# Reading an Antibody Interface with Excisionase

The target was excisionase from Bacillota: MAKSIEDLSTKFLLTFEESSIYFGIGKNKLRNMANYSNTPPDWVVHNGNKTLIKRVLLEKYLLNAETI

The starting antibody Fv, numbered sequentially along each chain, was: VH: EVQLVQSGAEVKKPGSSVKVSCKASGYTFRSYAISWVRQAPGQGLEWMGEILPMIDTPYYAQKFQGRVTITADESTSTAYMELSSLRSEDTAVYYCARRPLYFGGSPTYWGQGTLVTVSS VL: NFMLTQPHSVSESPGKTVTISCTRSSGSILTSYIQWYQQRPGSAPTTVIYRSSIRPSGVPDRFSGSIDSSSNSASLTISGLKTEDEADYYCQSDDLDTDAVVFGGGTKLTVL

Structure prediction before any mutation:
């Protein structure tokens, strides 16, 4: 079953798939954004082989980008 | 205000290429996707592809893969769409559209359209 | 990858209410943000609904958008129809697996 946007709004850390659903950003675009520069963004967490997204930090980043 | 101003109408022969420009203003160019959407006479909207200038990465509709090239120039705030090997069925109005990266803040804004006519 | 299906045309009298449907062929519409565009003859499209239910500034409140999970569809509802509402209407969503933008086929609204 696909997770709903409401189910994801309470999680602190999201996978790329969960983040894609929550933010409405395509998986490939989101992955490319996380990996674009040599220094990971502050909204990215590396835990061994896995990359997770800090939901609140990415949300703030995206809202600021749209207003600036 | 957000503005997208496209280059003027073009008449092309089959087998040639066309490159349409889309100059953006009134917002942070690198932070929003620019999509290209065409509309043949009397037909619906057909997505061709888009680019997110922030990561300089285009994404193409499968139908146009191999014929379309989408680029962006941050220094001039201008996106480009080039369609090669033109055919008569490529006659259409070509639109650029600014799409938000995150839909919480703003709607899509559209350029005025560029008519491309492919005739012999 | 999925399709968005709209009725080819709808018509209704001034002052009445019309609903235009947009049905997603596979996968859940609940994972989608749906945009609605109005296109008057000879003009570029303009946004009348984004994020499934939000009106941009300047769009009359008689335009509304909704989602129905049981039918896997989105709807654009226009109440108090005016002759100026006569236009083509397109729904649009994103295929998050492929980063593709998906448009519905469009609906011609005639106001009789």
């Amino acid at each position: 079953m696909a997770k709903s946007i409401e189910d994801l709004s309470t999680k602190f850390l999201l996978t790329f798939e969960e983040s894609s659903i929550y933010f409405g950003i395509g998986k490939n675009k989101l992955r490319n954004m996380a990996n674009y520069s040599n220094t990971p963004p502050d909204w990215v967490v590396h835990n061994g082989n896995k990359t997770l997204i800090k939901r609140v930090l990415l949300e703030k980043y995206l809202l600021n980008a749209e207003t600036i | 205000e957000v503005q997208l101003v496209q280059s003027g109408a073009e008449v092309k022969k089959p087998g040639s290429s066309v490159k349409v420009s889309c100059k953006a203003s009134g917002y942070t160019f690198r932070s929003y996707a620019i999509s290209w959407v065409r509309q043949a006479p009397g037909q619906g909207l057909e997505w061709m592809g888009e680019i997110l200038p922030m990561i300089d990465t285009p994404y193409y509709a499968q139908k146009f893969q191999g014929r379309v090239t989408i680029t962006a120039d941050e220094s001039t705030s201008t996106a480009y769409m080039e369609l090669s090997s033109l055919r008569s069925e490529d006659t259409a109005v070509y639109y650029c559209a600014r799409r938000p990266l995150y839909f919480g803040g703003s709607p899509t804004y559209w350029g005025q359209g560029t008519l491309v006519t492919v005739s012999s | 990858n999925f399709m968005l299906t709209q009725p080819h045309s709808v018509s209704e009298s001034p002052g009445k209410t019309v609903t235009i449907s947009c049905t997603r062929s596979s996968g859940s519409i609940l994972t989608s943000y749906i945009q609605w565009y109005q296109q008057r003859p000879g003009s570029a499209p303009t946004t009348v609904i984004y994020r499934s239910s939000i009106r941009p500034s300047g769009v009359p409140d008689r335009f509304s958008g909704s989602i129905d999970s049981s039918s896997n569809s989105a709807s654009l509802t226009i109440s108090g129809l005016k002759t100026e509402d006569e236009a083509d209407y397109y729904c649009q969503s994103d295929d998050l697996d492929t980063d593709a933008v998906v448009f519905g086929g469009g609906t011609k609204l005639t106001v009789l």

Every structure and binding outcome here was predicted by computation, and none was measured.

## The heavy-chain CDR3 and its surroundings

The first mutant carried H:Y102L, and by the model it was far less likely to bind than the starting design, our initial baseline. (H: and L: mark the antibody's heavy and light chains; target residues have no prefix.) The tyrosine had rested against F23, L62, L63 and E66, a largely hydrophobic patch. With leucine there, the antibody could not be placed reliably. Hydrophobic character alone was apparently not enough, and the patch may have needed the reach of the tyrosine ring.

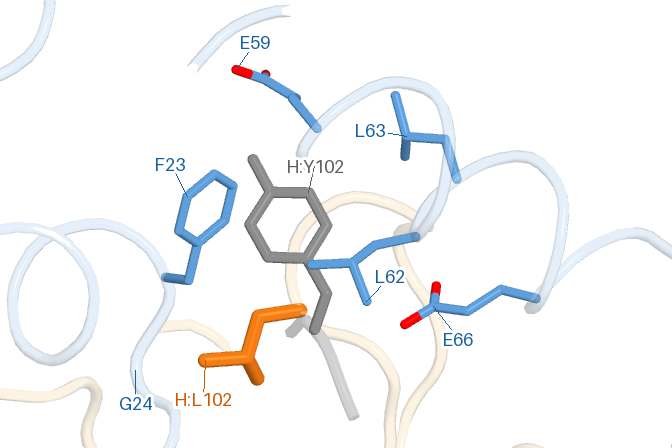
H:Y102L is laid onto the earlier pose near F23, L62, L63 and E66, with the old side chain gray, the new one orange and target residues blue. The close-ups each come from a single predicted structure, whose polar contacts are dashed; the text goes by what most predictions agree on, which may be fewer bonds.

Next came H:L101Y with H:Y102R, a pair the calculation strongly disfavored. H:L101 had been nestled among I25, M33 and L62, beside the tyrosine's patch. No trustworthy pose emerged, so we could only infer the cause: one edit brought extra bulk to a nonpolar surface, and the other brought a charge.

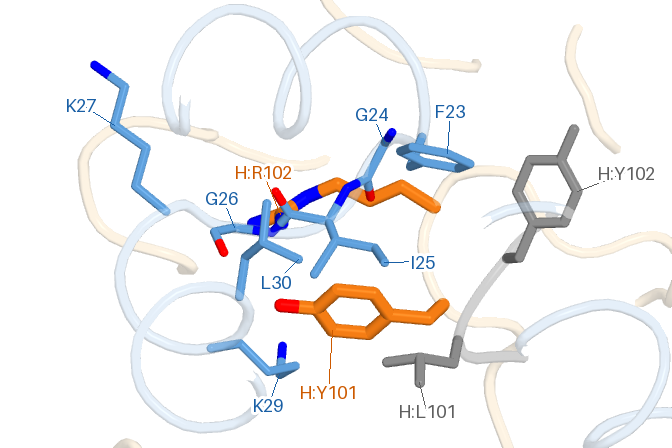
H:L101Y and H:Y102R are overlaid on the earlier pose, near F23, I25 and K29.

With H:S31A and H:G105Q, the modelled interaction got stronger. Serine at H:31 had touched A65, whereas alanine lay against E66. The glutamine just grazed E66, where glycine had made no lasting contact, and H:T28 gained a hydrogen bond to the E66 backbone. A better fit around that glutamate was a plausible reason, though neither edit could take the credit alone. Both went into the baseline.

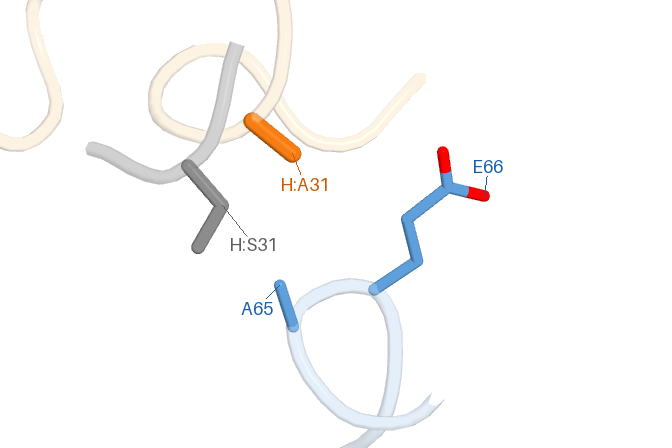
H:S31A is shown beside target residues A65 and E66.

## Around N28 and K29, and the target's C-terminus

Combining H:Y59F with L:D99S was expected to hurt badly. H:Y59 had leaned on N28 and K29 while hydrogen bonding to N32. L:D99 had formed a salt bridge with K29 and hydrogen bonds to the N28 side chain and the backbone of both residues. Phenylalanine lacks the hydroxyl and serine lacks the charge, so this polar network probably suffered, although the mutant gave no dependable structure to inspect.

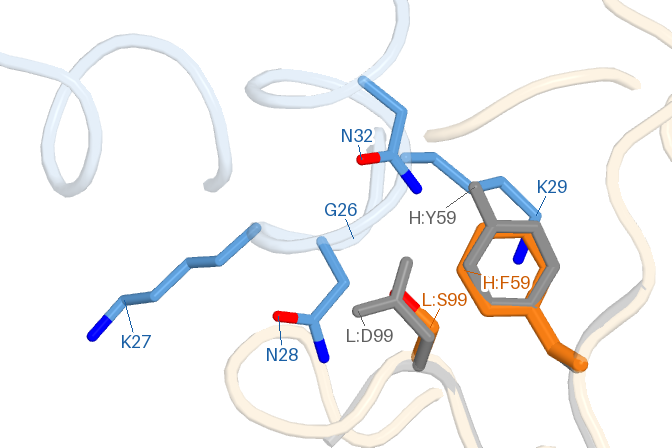
L:D99S and H:Y59F are superimposed on the earlier pose around N28, K29 and N32.

The mutant with H:T28R and H:S106D was more likely to bind, by the model. Threonine had contacted E66 and its backbone. The longer arginine hydrogen bonded to the backbone of A65 and T67 and lay along E66 and T67, while H:Q105 settled against E66 and H:Y32 lost its hydrogen bond there. Arginine suits the exposed carbonyls at a helix end, which may explain the gain. The aspartate made no stable target contact, but an indirect contribution remained possible. Both edits were carried forward.

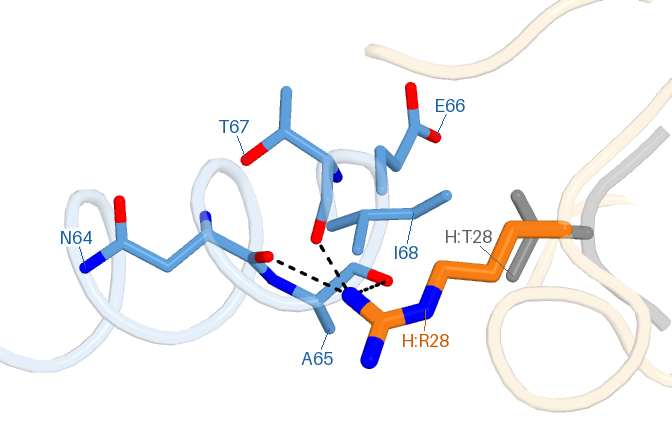
H:T28R appears alongside the target stretch from N64 to I68.

When L:Y33W was paired with L:D99G, the modelled interaction got much weaker. L:Y33 had contacted I5, and in this baseline L:D99 had gripped the backbone from K27 through K29 while pairing with the K29 charge. The mutant's placement was uncertain. Glycine could supply none of those side-chain bonds, which made it the likelier culprit, though the larger tryptophan could also have interfered.

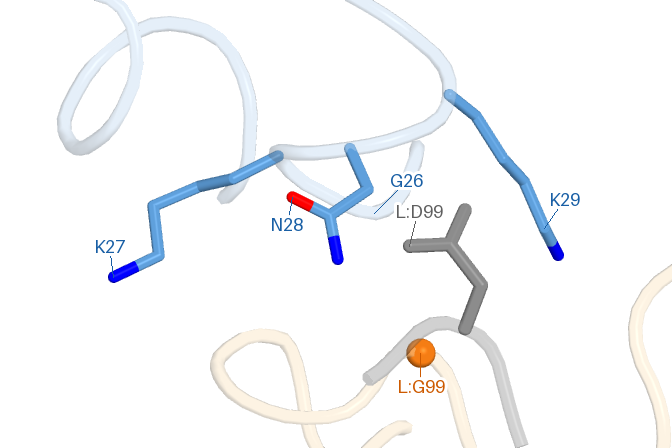
L:D99G is shown with G26, K27, N28 and K29.

The single edit L:L96F left the predicted binding about the same. Leucine had touched G26, and phenylalanine spread across G24 and I25 as well, keeping the main-chain hydrogen bond to K27. Elsewhere, H:Y102 gained contact with E66 while H:L101 lost M33. Covering more of this loop brought no clear benefit, and the baseline kept its leucine.

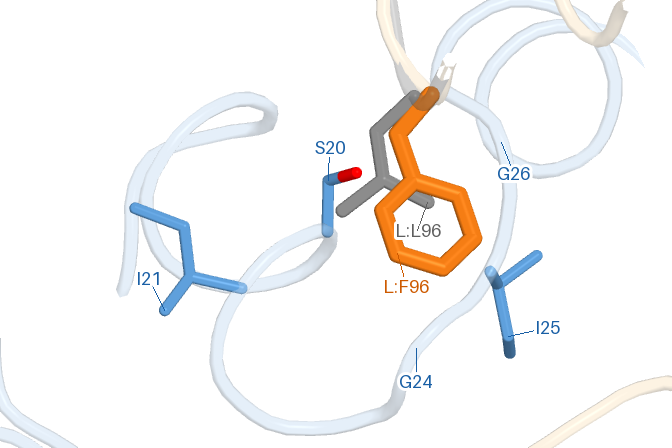
L:L96F is seen near S20, I21, G24, I25 and G26.

## The heavy-chain CDR1 and nearby loops

The calculation heavily disfavored H:Y32R together with H:Y59R. H:32 was peripheral either way, brushing E66 as tyrosine and L62 as arginine. At H:59, arginine only skimmed N28 and K29, and the hydrogen bond to N32 disappeared. Placing a positive charge beside K29 may have compounded the loss of the ring.

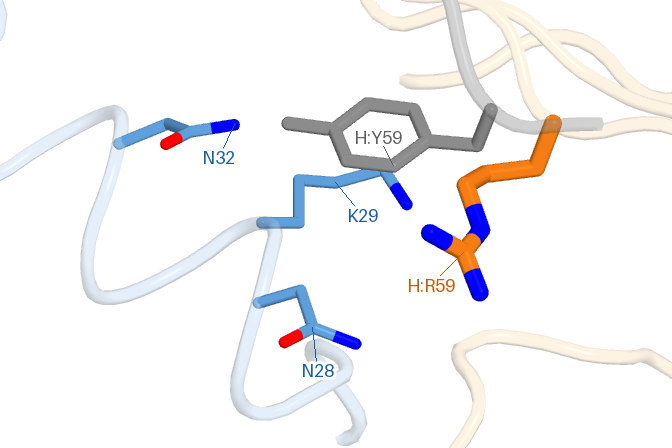
H:Y59R is drawn with N28, K29 and N32.

H:A31H and H:Y59W made binding much less likely, by the model. Histidine traded alanine's contact with E66 for contact with A65, including a hydrogen bond to its backbone. Tryptophan still covered N28 and K29 but made no bond to N32. Phenylalanine, arginine and tryptophan all lacked the tyrosine hydroxyl, which suggested that it mattered, although each had come with a second edit.

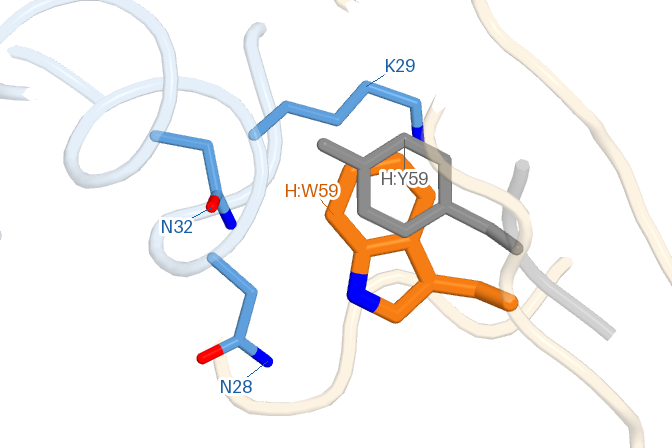
H:Y59W is displayed beside N28, K29 and N32.

On its own, H:A33L was expected to help. Alanine had made no consistent contact with the target, whereas leucine reached K29. H:A31 also picked up A65, and H:M54 let go of Y61. Lysine has a long hydrocarbon stem beneath its charge, and leucine plausibly supported that stem while H:E50 and L:D99 paired with the tip. This mutant became the baseline.

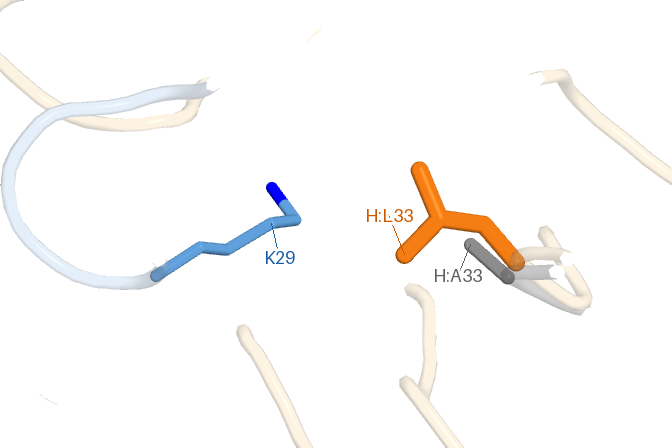
H:A33L is shown next to target residue K29.

With H:R28I and H:F103Y, the modelled interaction was essentially unchanged. In this baseline the arginine had bonded to the backbone of A65 and I68. Isoleucine kept only the contact with E66, but H:R30 took up a bond to the A65 backbone. The new tyrosine preserved phenylalanine's hold on Y22 and F23, adding contact with G24 and a hydrogen bond to the Y22 backbone. Gains and losses may have cancelled, and neither edit was kept.

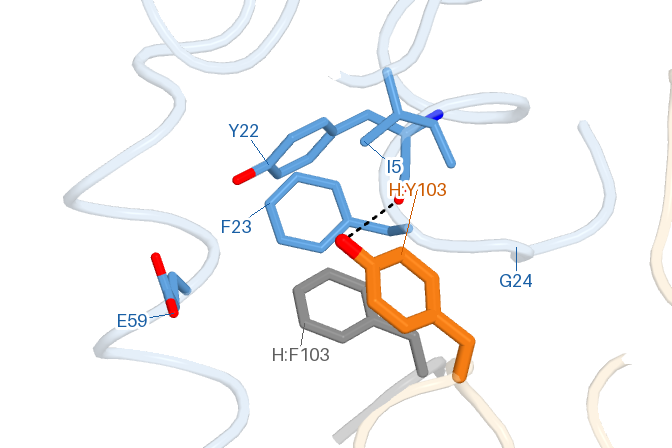
H:F103Y appears with Y22, F23 and G24.

Then came H:L33D, which was expected to hurt a great deal. Aspartate replaced leucine's nonpolar contact with K29 by a salt bridge, an attractive exchange on paper. But K29 already had acidic partners in H:E50 and L:D99, and another carboxylate may have crowded the negative charge while paying to shed its water. H:E50 also stopped resting against K29, and H:I55 lost touch with N32.

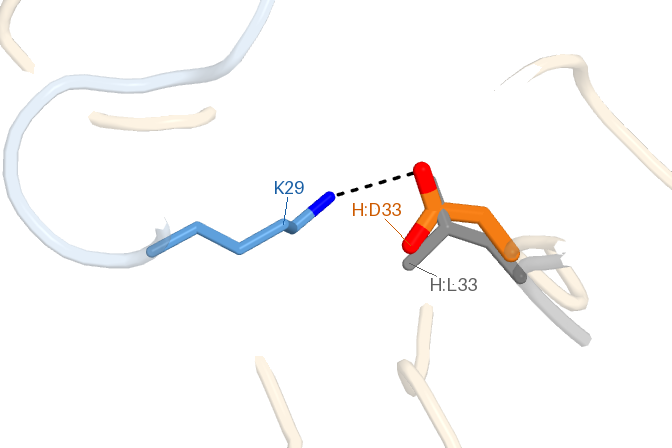
H:L33D is shown next to target residue K29.

## The CDR3 loops along the hydrophobic patch and its rim

H:L101F with H:Y102F weakened the modelled interaction sharply. At H:101, phenylalanine kept I25 and M33 and added K29 and L62. At H:102, it gained L63 but gave up F23 and the hydrogen bond that tyrosine made to E66 in this baseline. Meanwhile H:A31 came away from A65 and E66, and H:L52 from M33. The bigger side chain may have displaced its neighbors, though that effect could not be separated from the missing hydroxyl.

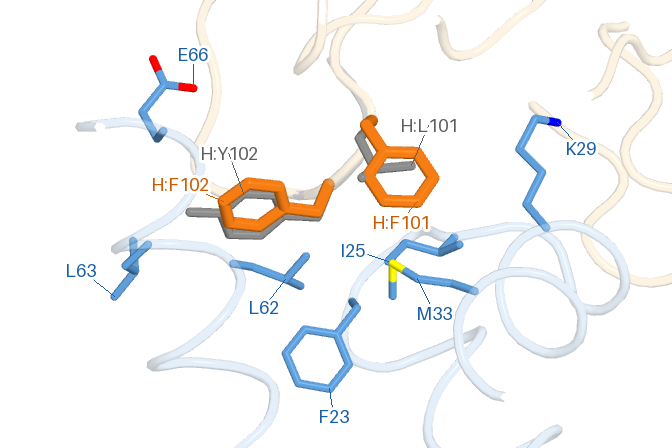
H:L101F and H:Y102F are drawn among F23, I25, M33, L62 and E66.

The pair H:L101V and H:Y102I was strongly disfavored by the calculation. Valine held I25 but no longer reached M33. Isoleucine retained F23 and L62 while losing I25 and the bond to E66, and H:Q105 lost its hold on E66 too. These shorter, beta-branched side chains seemed to leave the patch underfilled.

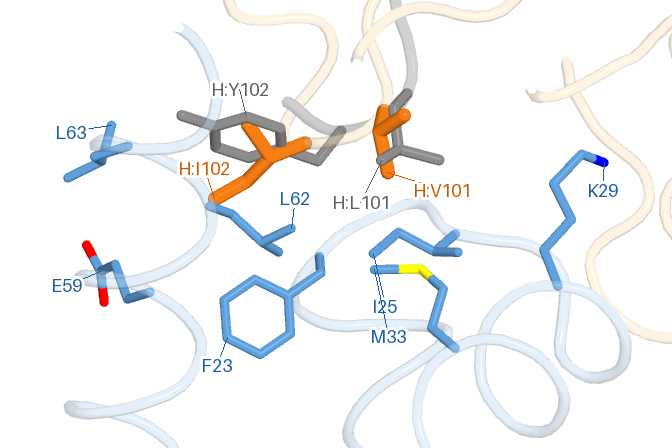
H:L101V and H:Y102I are seen with F23, I25, M33 and L62.

A mutant combining H:L101F and L:L96V was far less likely to bind, by the model. Valine kept G26 and the main-chain bond to K27, and added S20. Phenylalanine again extended to K29 and L62, and again H:L52 lost M33 and H:A31 lost A65. Seeing those losses recur with H:Y102 intact strengthened the suspicion that a ring at H:101 disturbed the surrounding fit, even though it touched more of the target.

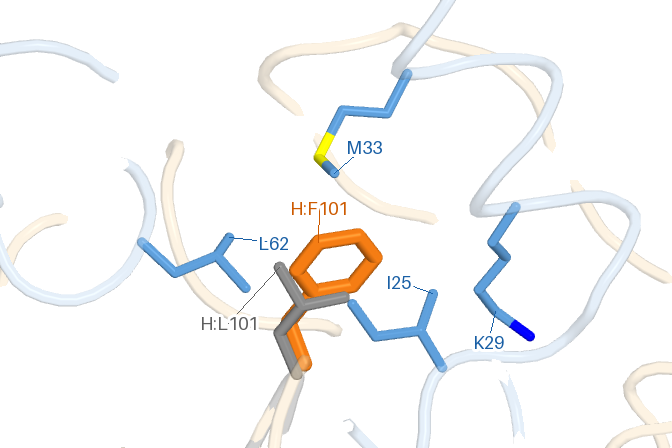
H:L101F is shown amid I25, K29, M33 and L62.

For H:F103R with L:T31L, the modelled interaction got weaker. Arginine preserved the contacts with Y22 and F23 and the main-chain bond to F23, and added hydrogen bonds to Y22. L:31 only grazed I21, before and after. However, H:Y102 slipped off I25 and H:Q105 off E66, so the new polar bonds perhaps failed to repay the loss of an aromatic ring and the shifts nearby.

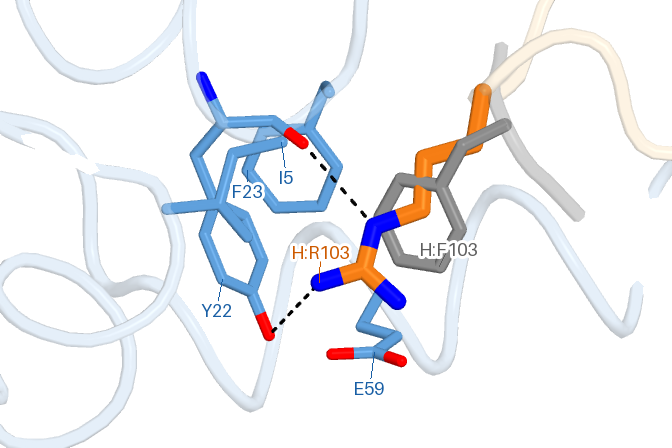
H:F103R appears with I5, Y22, F23 and E59.

L:L96N together with L:D99W was expected to hurt severely. Leucine had lain against G26, and aspartate had anchored the stretch from K27 to K29. The model found no convincing arrangement for the mutant. Tryptophan, like serine and glycine before it, could not reproduce a carboxylate's bonding, which offered a likely explanation without clearing the asparagine.

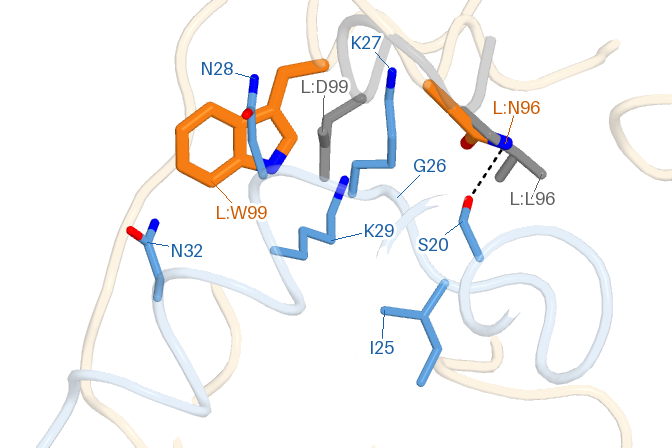
L:L96N and L:D99W are displayed near G26, K27, N28 and K29.

## The whole interface

The best design overall was the baseline reached with H:A33L, which also carried H:T28R, H:S31A, H:G105Q and H:S106D and an unchanged light chain. By the model it was far more likely to bind than the start, and its interface was predicted with confidence.

Its sequence was: VH: EVQLVQSGAEVKKPGSSVKVSCKASGYRFRAYLISWVRQAPGQGLEWMGEILPMIDTPYYAQKFQGRVTITADESTSTAYMELSSLRSEDTAVYYCARRPLYFGQDPTYWGQGTLVTVSS VL: NFMLTQPHSVSESPGKTVTISCTRSSGSILTSYIQWYQQRPGSAPTTVIYRSSIRPSGVPDRFSGSIDSSSNSASLTISGLKTEDEADYYCQSDDLDTDAVVFGGGTKLTVL

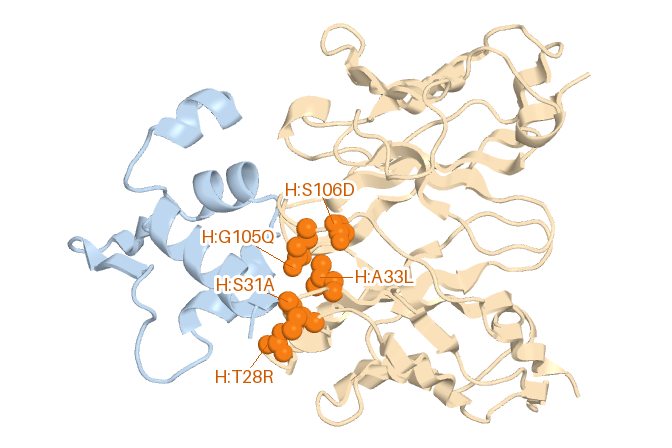
The final complex is shown with the target pale blue, the binder pale orange and the side chains that differ from the start as orange spheres.

So what did this target want from a binder? On the hydrophobic surface formed by Y22, F23, I25, M33 and L62, the predictions favored a medium-sized leucine at H:101, a tyrosine at H:102 that could also bond to E66, and an aromatic ring at H:103.

Around K27, N28 and K29, they favored a division of labor. Aspartate at L:99 bonded to the backbone and shared K29 with H:E50, while L:D97 paired with K27. Tyrosine at H:59 reached N32, and leucine at H:33 gave K29 a nonpolar neighbor, the only gain traced to a single edit. L:96 bonded through its main chain and accepted leucine or phenylalanine. Near the target's C-terminus, the preferred combination was arginine at H:28, alanine at H:31 and glutamine at H:105, although the arginine appeared replaceable.

The predictions argued against aspartate at H:33 and leucine at H:102. On the less direct evidence of paired edits, they also argued against resizing H:L101, putting arginine on the hydrophobic surface, or giving up H:Y59 or L:D99. Above all, they favored new contacts that left these central interactions intact.